# Design review: an antibody Fv against neurotoxin LmNaTx17

Target, neurotoxin LmNaTx17 from the scorpion Lychas mucronatus: KHGYPVQYSGREKGCKIACVINNASCDGECKRRGGRAGYCYFWKLACFCEYLPNNSPTWDYKTGKCRV

Starting antibody Fv: VH: EVQLVESGGGLVQPDGSLRLSCAVSGYSVDGDTIWNWIRQTPGKGLEWVASVDNEDITLYNPSVKGRITISRDGSKNTFYLQMNSLRAEDTAVYYCAKTSDIEDIDVIDVWGQGTLVTVSS VL: DIQLTQSPSSLSASVGDRVTITCRASKSVIQMGVNQLNWYQQKPGRAPKLLIYAASRLHSGVPSRFSGSGSGTHFTLTISSLQPEDFATYYCQQGVGSHLTFGQGTKVEIK

Structure prediction before any mutation:
Amino acid sequence: KHGYPVQYSGREKGCKIACVINNASCDGECKRRGGRAGYCYFWKLACFCEYLPNNSPTWDYKTGKCRV
Amino acid sequence: EVQLVESGGGLVQPDGSLRLSCAVSGYSVDGDTIWNWIRQTPGKGLEWVASVDNEDITLYNPSVKGRITISRDGSKNTFYLQMNSLRAEDTAVYYCAKTSDIEDIDVIDVWGQGTLVTVSS
Amino acid sequence: DIQLTQSPSSLSASVGDRVTITCRASKSVIQMGVNQLNWYQQKPGRAPKLLIYAASRLHSGVPSRFSGSGSGTHFTLTISSLQPEDFATYYCQQGVGSHLTFGQGTKVEIK
Repeated sequence: KHGYPVQYSGREKGCKIACVINNASCDGECKRRGGRAGYCYFWKLACFCEYLPNNSPTWDYKTGKCRV
Repeated sequence: EVQLVESGGGLVQPDGSLRLSCAVSGYSVDGDTIWNWIRQTPGKGLEWVASVDNEDITLYNPSVKGRITISRDGSKNTFYLQMNSLRAEDTAVYYCAKTSDIEDIDVIDVWGQGTLVTVSS
Repeated sequence: DIQLTQSPSSLSASVGDRVTITCRASKSVIQMGVNQLNWYQQKPGRAPKLLIYAASRLHSGVPSRFSGSGSGTHFTLTISSLQPEDFATYYCQQGVGSHLTFGQGTKVEIK
């Protein structure tokens, strides 16, 4: 599945992963999670991952559990 | 109707600080969108400065690295640009702007009127 | 960073003329199947106003004499019959990745 990966733990658990530096940082994080590729998506200020495992947690505005 | 109004511009000395405010009406600053600061000079044209979303995720233009902070205050329905260590090249008209979702496309479509920041030499 | 270069930097035209402005990107601006390329109009002393988004979609309230076309790295803004209120500076803008960038602008002046 495609989607915005979420923080696994801490204060920002369930929140999107900030697009801090560039596409390569997001690509690396997506691949560590079993995705095929990743990049920054400006319009969410966050990393987006392509082809994550179906059980990988992803962010959803309506159902998301981000508490910041 | 969404409206944005900048304030806080003015004359500031080099190495000084200034906080710009953008008062938002017709939409919550805590809503699912991105709030932006964009500045304009005759020499460099339009330049994106910083953005923040409703989860306090921020991005900054590298040209302002470490000197500028964007933030939100939901209780005042306002977002801010804190500018420190100001330099002559920071002289510009500063616009605040809202991203909107138009037919599933994200785009900046609402802008304030601008506020002038002048860094004296 | 994706750099945007507009041509021409300025032009003079008469009311009724067809005006074409180009915007070239240093890299493709397609992301998630969308051309992340927008056009703005700015009159002196005023904020930019959105004209065209996603390369070719006309924003609400914008006259139909404005149109956008192109994909990937080459884009055009066309004004089919220039009106007195169209004298302004036009900017293209891209939103791919972690940065927004604008073209340097094209000033359209009345002859």

The site centred on the target stretch from Tyr39 to Phe48, where two strands flanked a loop carrying Phe42, Trp43 and Lys44. Beside it lay Lys16, Ala18 and Val20, with Trp59, Tyr61 and Cys66 further along the rim. Numbering runs sequentially along each chain rather than following an antibody scheme. All structures and binding effects here were predicted by assessing modelled interfaces, and none was measured.

## 1. Heavy-chain Leu59Thr

Leu59, in CDR-H2, rested against target Val20, Phe42 and Leu45. With threonine there, the design came out far behind the start in the prediction. No reliable binding pose emerged. The shorter, more polar side chain probably served this greasy patch poorly.

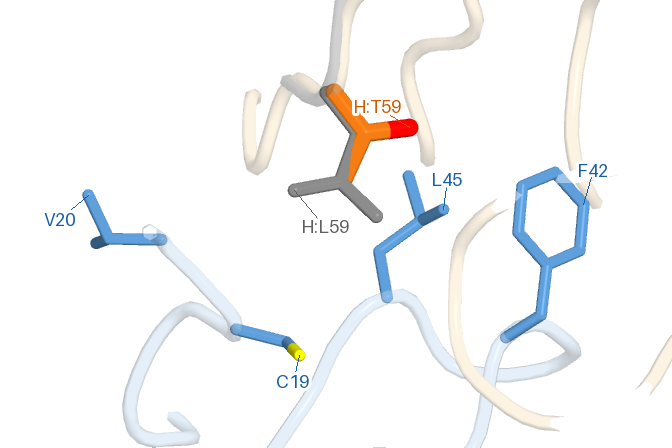
Heavy-chain Leu59Thr, overlaid on the earlier pose near target Val20, Phe42 and Leu45, with the old side chain gray, the new one orange and target residues blue. Throughout, dashed lines are the polar contacts of just the one model drawn; only those that persist from model to model count as bonds in the text.

## 2. Heavy-chain Ser51Gln and Val107Glu

Ser51, in CDR-H2, sat against target Leu45, while Val107, in CDR-H3, only grazed Trp43. The prediction put the pair far behind the start, and the complex could not be placed with confidence. Glutamine may have crowded Leu45, or the new charge may have disturbed CDR-H3, but the effects could not be separated.

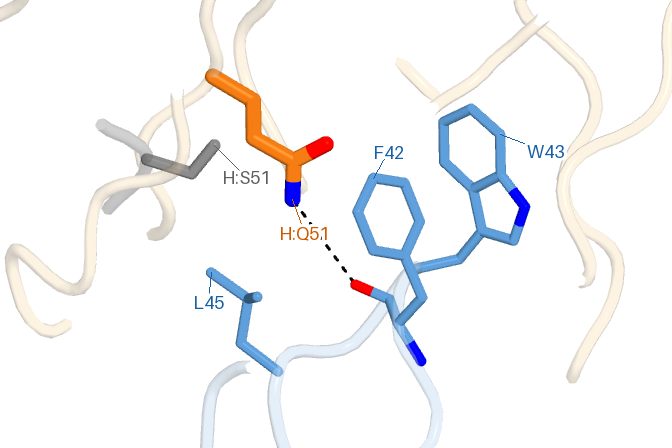
Heavy-chain Ser51Gln with target Phe42, Trp43 and Leu45.

## 3. Heavy-chain Leu59Val and light-chain Gly97Ala

Leu59 contacted target Val20, Phe42 and Leu45, and Gly97, in CDR-L3, shared a backbone-to-backbone hydrogen bond with Phe42. This variant also fell far behind the start in the prediction, with no dependable pose. Valine kept the hydrophobic character but shortened the reach, and alanine may have strained a backbone shape suited to glycine. Either could have been responsible.

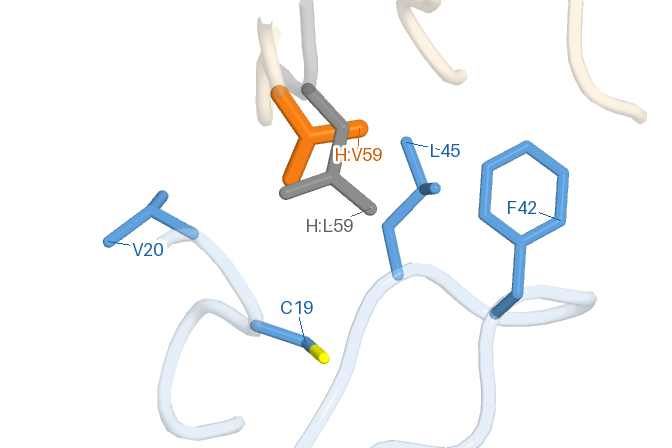
Heavy-chain Leu59Val with target Val20, Phe42 and Leu45.

## 4. Heavy-chain Ile34Val

Ile34, in CDR-H1, lay against target Trp43, Lys44 and Leu45. Valine came out ahead in the prediction, and the variant became the running best.

Val34 retained the contact with Leu45. Elsewhere, heavy-chain Asp106 gained a hydrogen bond to target Tyr41, and light-chain Gln31 lost its packing on that ring. Removing a methyl group may have let the target's loop settle more comfortably.

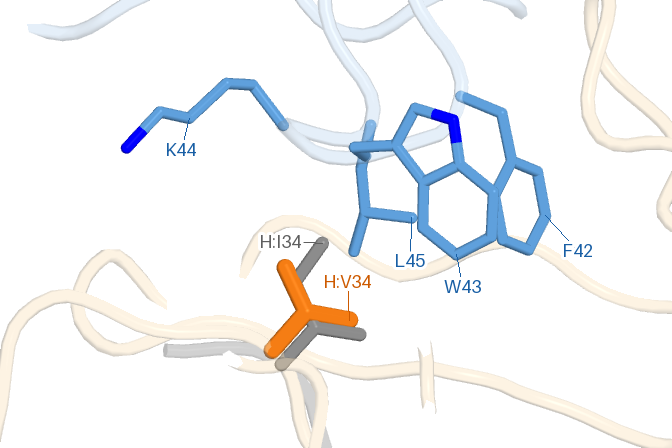
Heavy-chain Ile34Val with target Trp43, Lys44 and Leu45.

## 5. Heavy-chain Ile57Pro

Ile57, in CDR-H2, spanned target Lys16, Ala18 and Leu45. Proline left the design far behind the running best in the prediction. It reached only Ala18, and heavy-chain Glu55 lost contact with target Cys15. The compact ring probably covered too little surface and may have bent the loop.

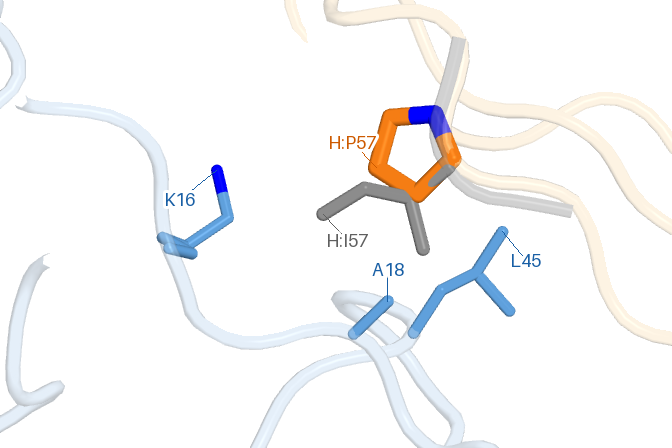
Heavy-chain Ile57Pro with target Lys16, Ala18 and Leu45.

## 6. Heavy-chain Glu55Phe and light-chain Met32Leu

Glu55, in CDR-H2, formed a salt bridge with target Lys16, hydrogen-bonded to its backbone and to Trp59, and touched Cys15 and Cys66. Met32, in CDR-L1, nestled among target Tyr39, Tyr41 and Phe48. Together the swaps came out behind in the prediction.

Phe55 packed against Trp59 and Cys66 but lost the polar bonds. Leu32 kept only Phe48, although light-chain Gln31 regained Tyr41. Both the missing carboxylate and the loss of methionine's flexible reach were plausible causes.

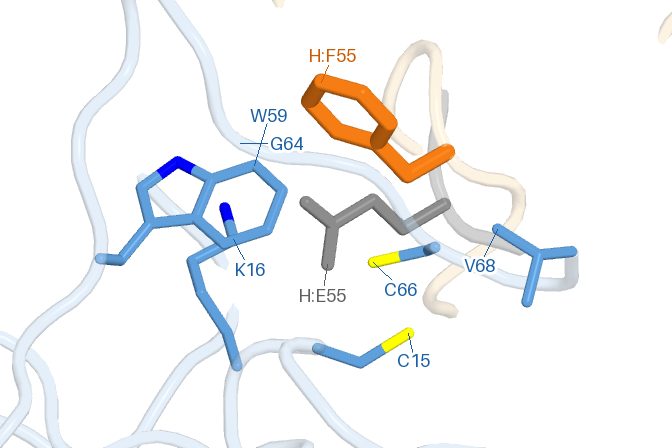
Heavy-chain Glu55Phe with target Cys15, Lys16, Trp59 and Cys66.

## 7. Heavy-chain Asp106Asn

Asp106, in CDR-H3, hydrogen-bonded to target Tyr41 and leaned on Trp43. In the prediction, asparagine landed far behind the running best and gave no trustworthy pose. The two side chains are nearly the same size, suggesting that the charge, or the carboxylate's strength as a hydrogen-bond acceptor, mattered.

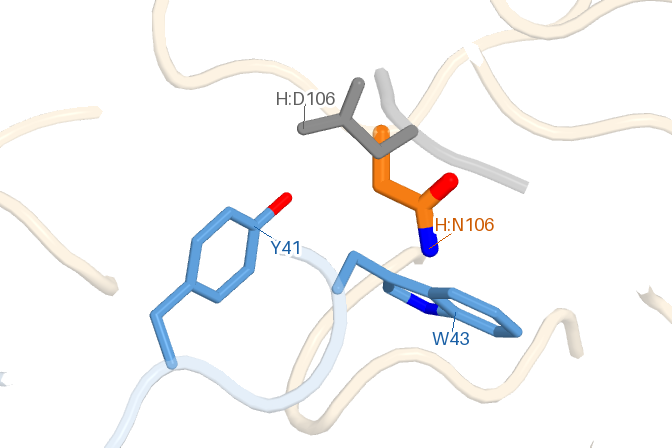
Heavy-chain Asp106Asn with target Tyr41 and Trp43.

## 8. Heavy-chain Ser51Trp

This round changed Ser51, next to target Leu45, on its own. Tryptophan came out far behind in the prediction, and the binding pose was uncertain. As with glutamine in round 2, a larger side chain probably found too little room.

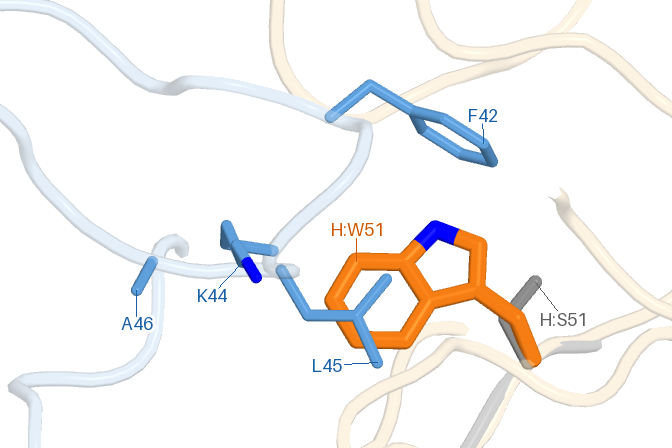
Heavy-chain Ser51Trp, overlaid on the earlier pose near target Phe42, Leu45 and Ala46.

## 9. Heavy-chain Val34Arg

Val34 packed against target Leu45. The prediction placed arginine far behind the running best, without a convincing pose. A long, positive side chain was probably a poor fit for a tight, largely nonpolar spot near target Lys44.

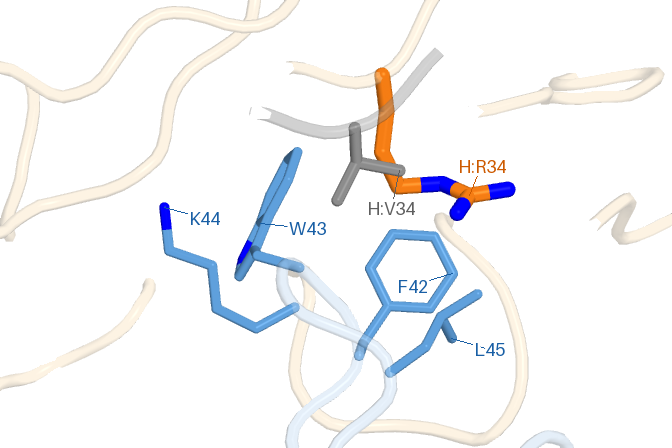
Heavy-chain Val34Arg with target Trp43, Lys44 and Leu45.

## 10. Heavy-chain Val34Ile and Val107Leu

Val34 touched target Leu45, and Val107 brushed Trp43. Enlarging both put the design behind in the prediction. Ile34 again met Trp43, Lys44 and Leu45, while Leu107 remained marginal. The result agreed with round 4 that more contact at position 34 need not mean a better fit, though Leu107 may have contributed.

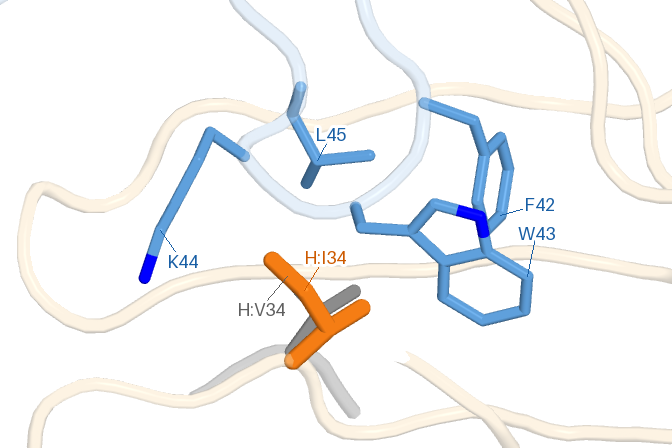
Heavy-chain Val34Ile with target Trp43, Lys44 and Leu45.

## 11. Heavy-chain Leu59Ser and Asp106Lys

In the running best, Leu59 covered target Phe42 and Leu45, and Asp106 engaged Tyr41 and Trp43. The double swap finished far behind in the prediction, with no settled pose. Serine removed hydrophobic bulk and lysine reversed a charge. Given rounds 1 and 7, both may have hurt.

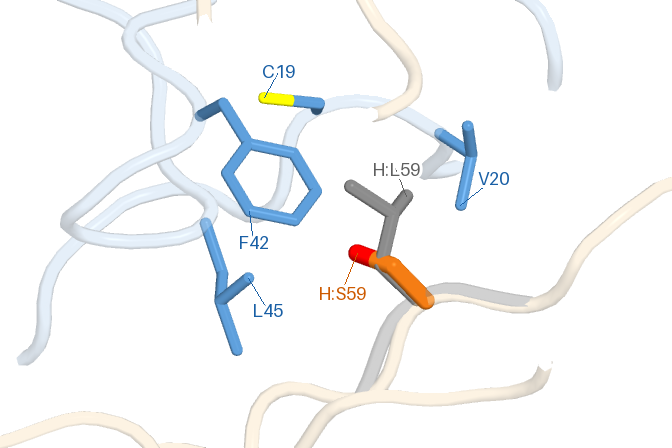
Heavy-chain Leu59Ser, overlaid on the earlier pose near target Val20, Phe42 and Leu45.

## 12. Light-chain Ser98Gly

Ser98, in CDR-L3, made only glancing contact with target Cys19, Cys40 and Phe42. Glycine came out far behind in the prediction, and its pose was unreliable. Such light contacts did not explain the drop. A second glycine beside Gly97 may have made the loop too flexible.

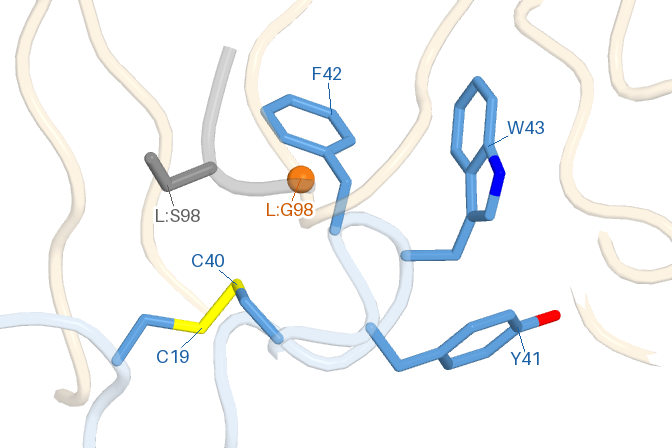
Light-chain Ser98Gly, overlaid on the earlier pose near target Cys19, Cys40 and Phe42.

## 13. Heavy-chain Asp56Tyr and light-chain His99Ser

Asp56, in CDR-H2, had no consistent contact with the target, and His99, in CDR-L3, skimmed Phe42. The pair came out ahead in the prediction, and both swaps joined Val34 in the running best.

Tyr56 lay across target Glu12, Cys15 and Ala18, hydrogen-bonding to Gln7 and to the backbone of Lys16 and Ala18. Ser99 still only skimmed Phe42. A ring with a polar tip suited this mixed surface and offered a plausible explanation, but neither swap was tried alone.

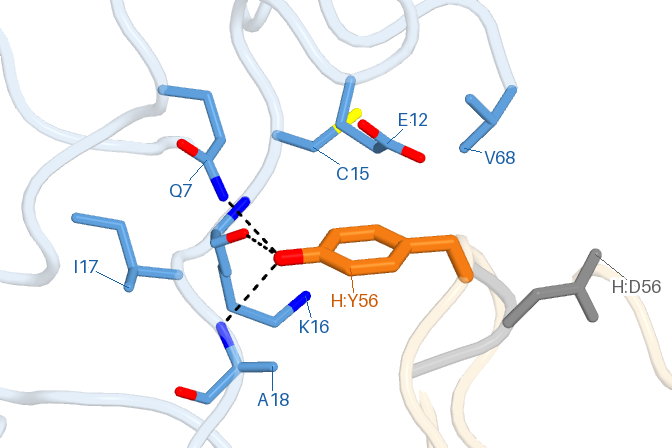
Heavy-chain Asp56Tyr with target Gln7, Glu12, Cys15, Lys16 and Ala18.

## 14. Light-chain Ser98Asp and Leu100Phe

In CDR-L3, Ser98 now rested on target Cys40, and Leu100 on Phe42 and Trp43. The variant came out about level in the prediction, so the running best was kept.

Asp98 reached target Ile21 and Asn22, hydrogen-bonding to the latter's backbone, while Phe100 kept leucine's partners. Heavy-chain Tyr56 added packing on target Lys16. However, light-chain Gly97 lost its backbone bond to Phe42, and heavy-chain Thr99 lost contact with Trp43. The gains and losses may have cancelled.

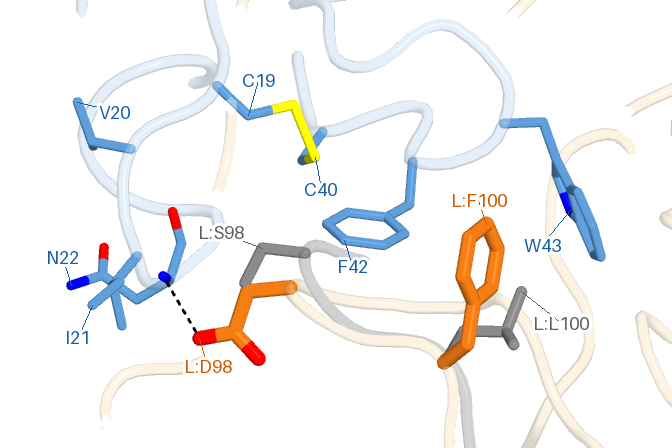
Light-chain Ser98Asp and Leu100Phe with target Ile21, Asn22, Cys40, Phe42 and Trp43.

## 15. Heavy-chain Asp106Val

Asp106 packed against target Tyr41 and Trp43 and hydrogen-bonded to the tyrosine. Valine fell behind the running best in the prediction. It kept Trp43 but lost Tyr41, again pointing to the carboxylate's value. The contacts did not explain why valine cost less than asparagine had.

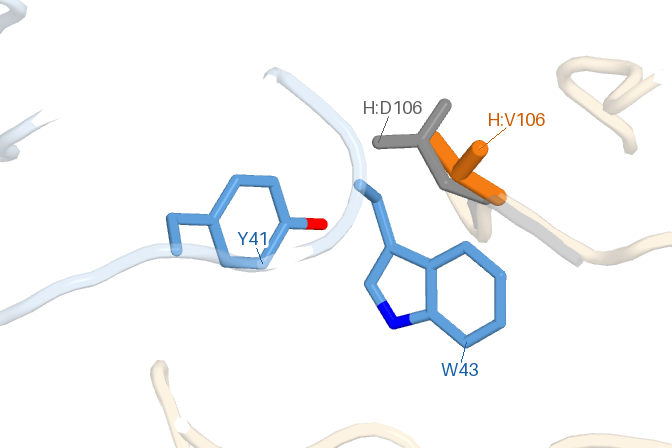
Heavy-chain Asp106Val with target Tyr41 and Trp43.

## The final design

The best design came from round 13 and carried heavy-chain Ile34Val and Asp56Tyr with light-chain His99Ser. It came out far ahead of the start in the prediction, with a confidently modelled interface.

Final sequence: VH: EVQLVESGGGLVQPDGSLRLSCAVSGYSVDGDTVWNWIRQTPGKGLEWVASVDNEYITLYNPSVKGRITISRDGSKNTFYLQMNSLRAEDTAVYYCAKTSDIEDIDVIDVWGQGTLVTVSS VL: DIQLTQSPSSLSASVGDRVTITCRASKSVIQMGVNQLNWYQQKPGRAPKLLIYAASRLHSGVPSRFSGSGSGTHFTLTISSLQPEDFATYYCQQGVGSSLTFGQGTKVEIK

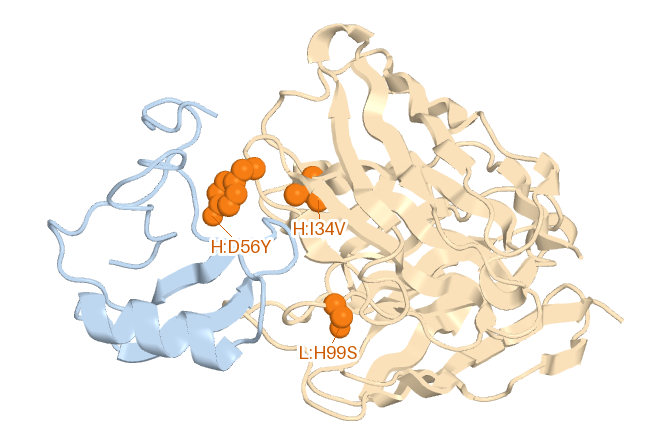
The final complex, with the target pale blue, the binder pale orange and side chains that differ from the start shown as orange spheres.

## What this target wants from a binder

The predictions favored a close, mostly hydrophobic fit around target Phe42, Trp43 and Leu45. On the heavy chain, that meant leucine at 59, isoleucine at 57, a compact valine at 34 and a small serine at 51. Around that core, they favored heavy-chain Asp106 facing target Tyr41. Paired swaps gave weaker support for heavy-chain Glu55 at target Lys16 and Trp59, heavy-chain Tyr56 across the surface from Gln7 to Ala18, and light-chain Met32 among the target's aromatic rings.

The final model also retained salt bridges from heavy-chain Asp32 to target Lys44 and from heavy-chain Asp53 to Lys16, along with hydrogen bonds from light-chain Gln36 and Gly95 to Trp43. None of these positions was varied.

The predictions argued against bulk at heavy-chain 34 or 51, proline at 57, a shorter side chain at 59, and removing the carboxylate at 106. They also disfavored glycine at light-chain 98, even though the serine it replaced made little contact with the target.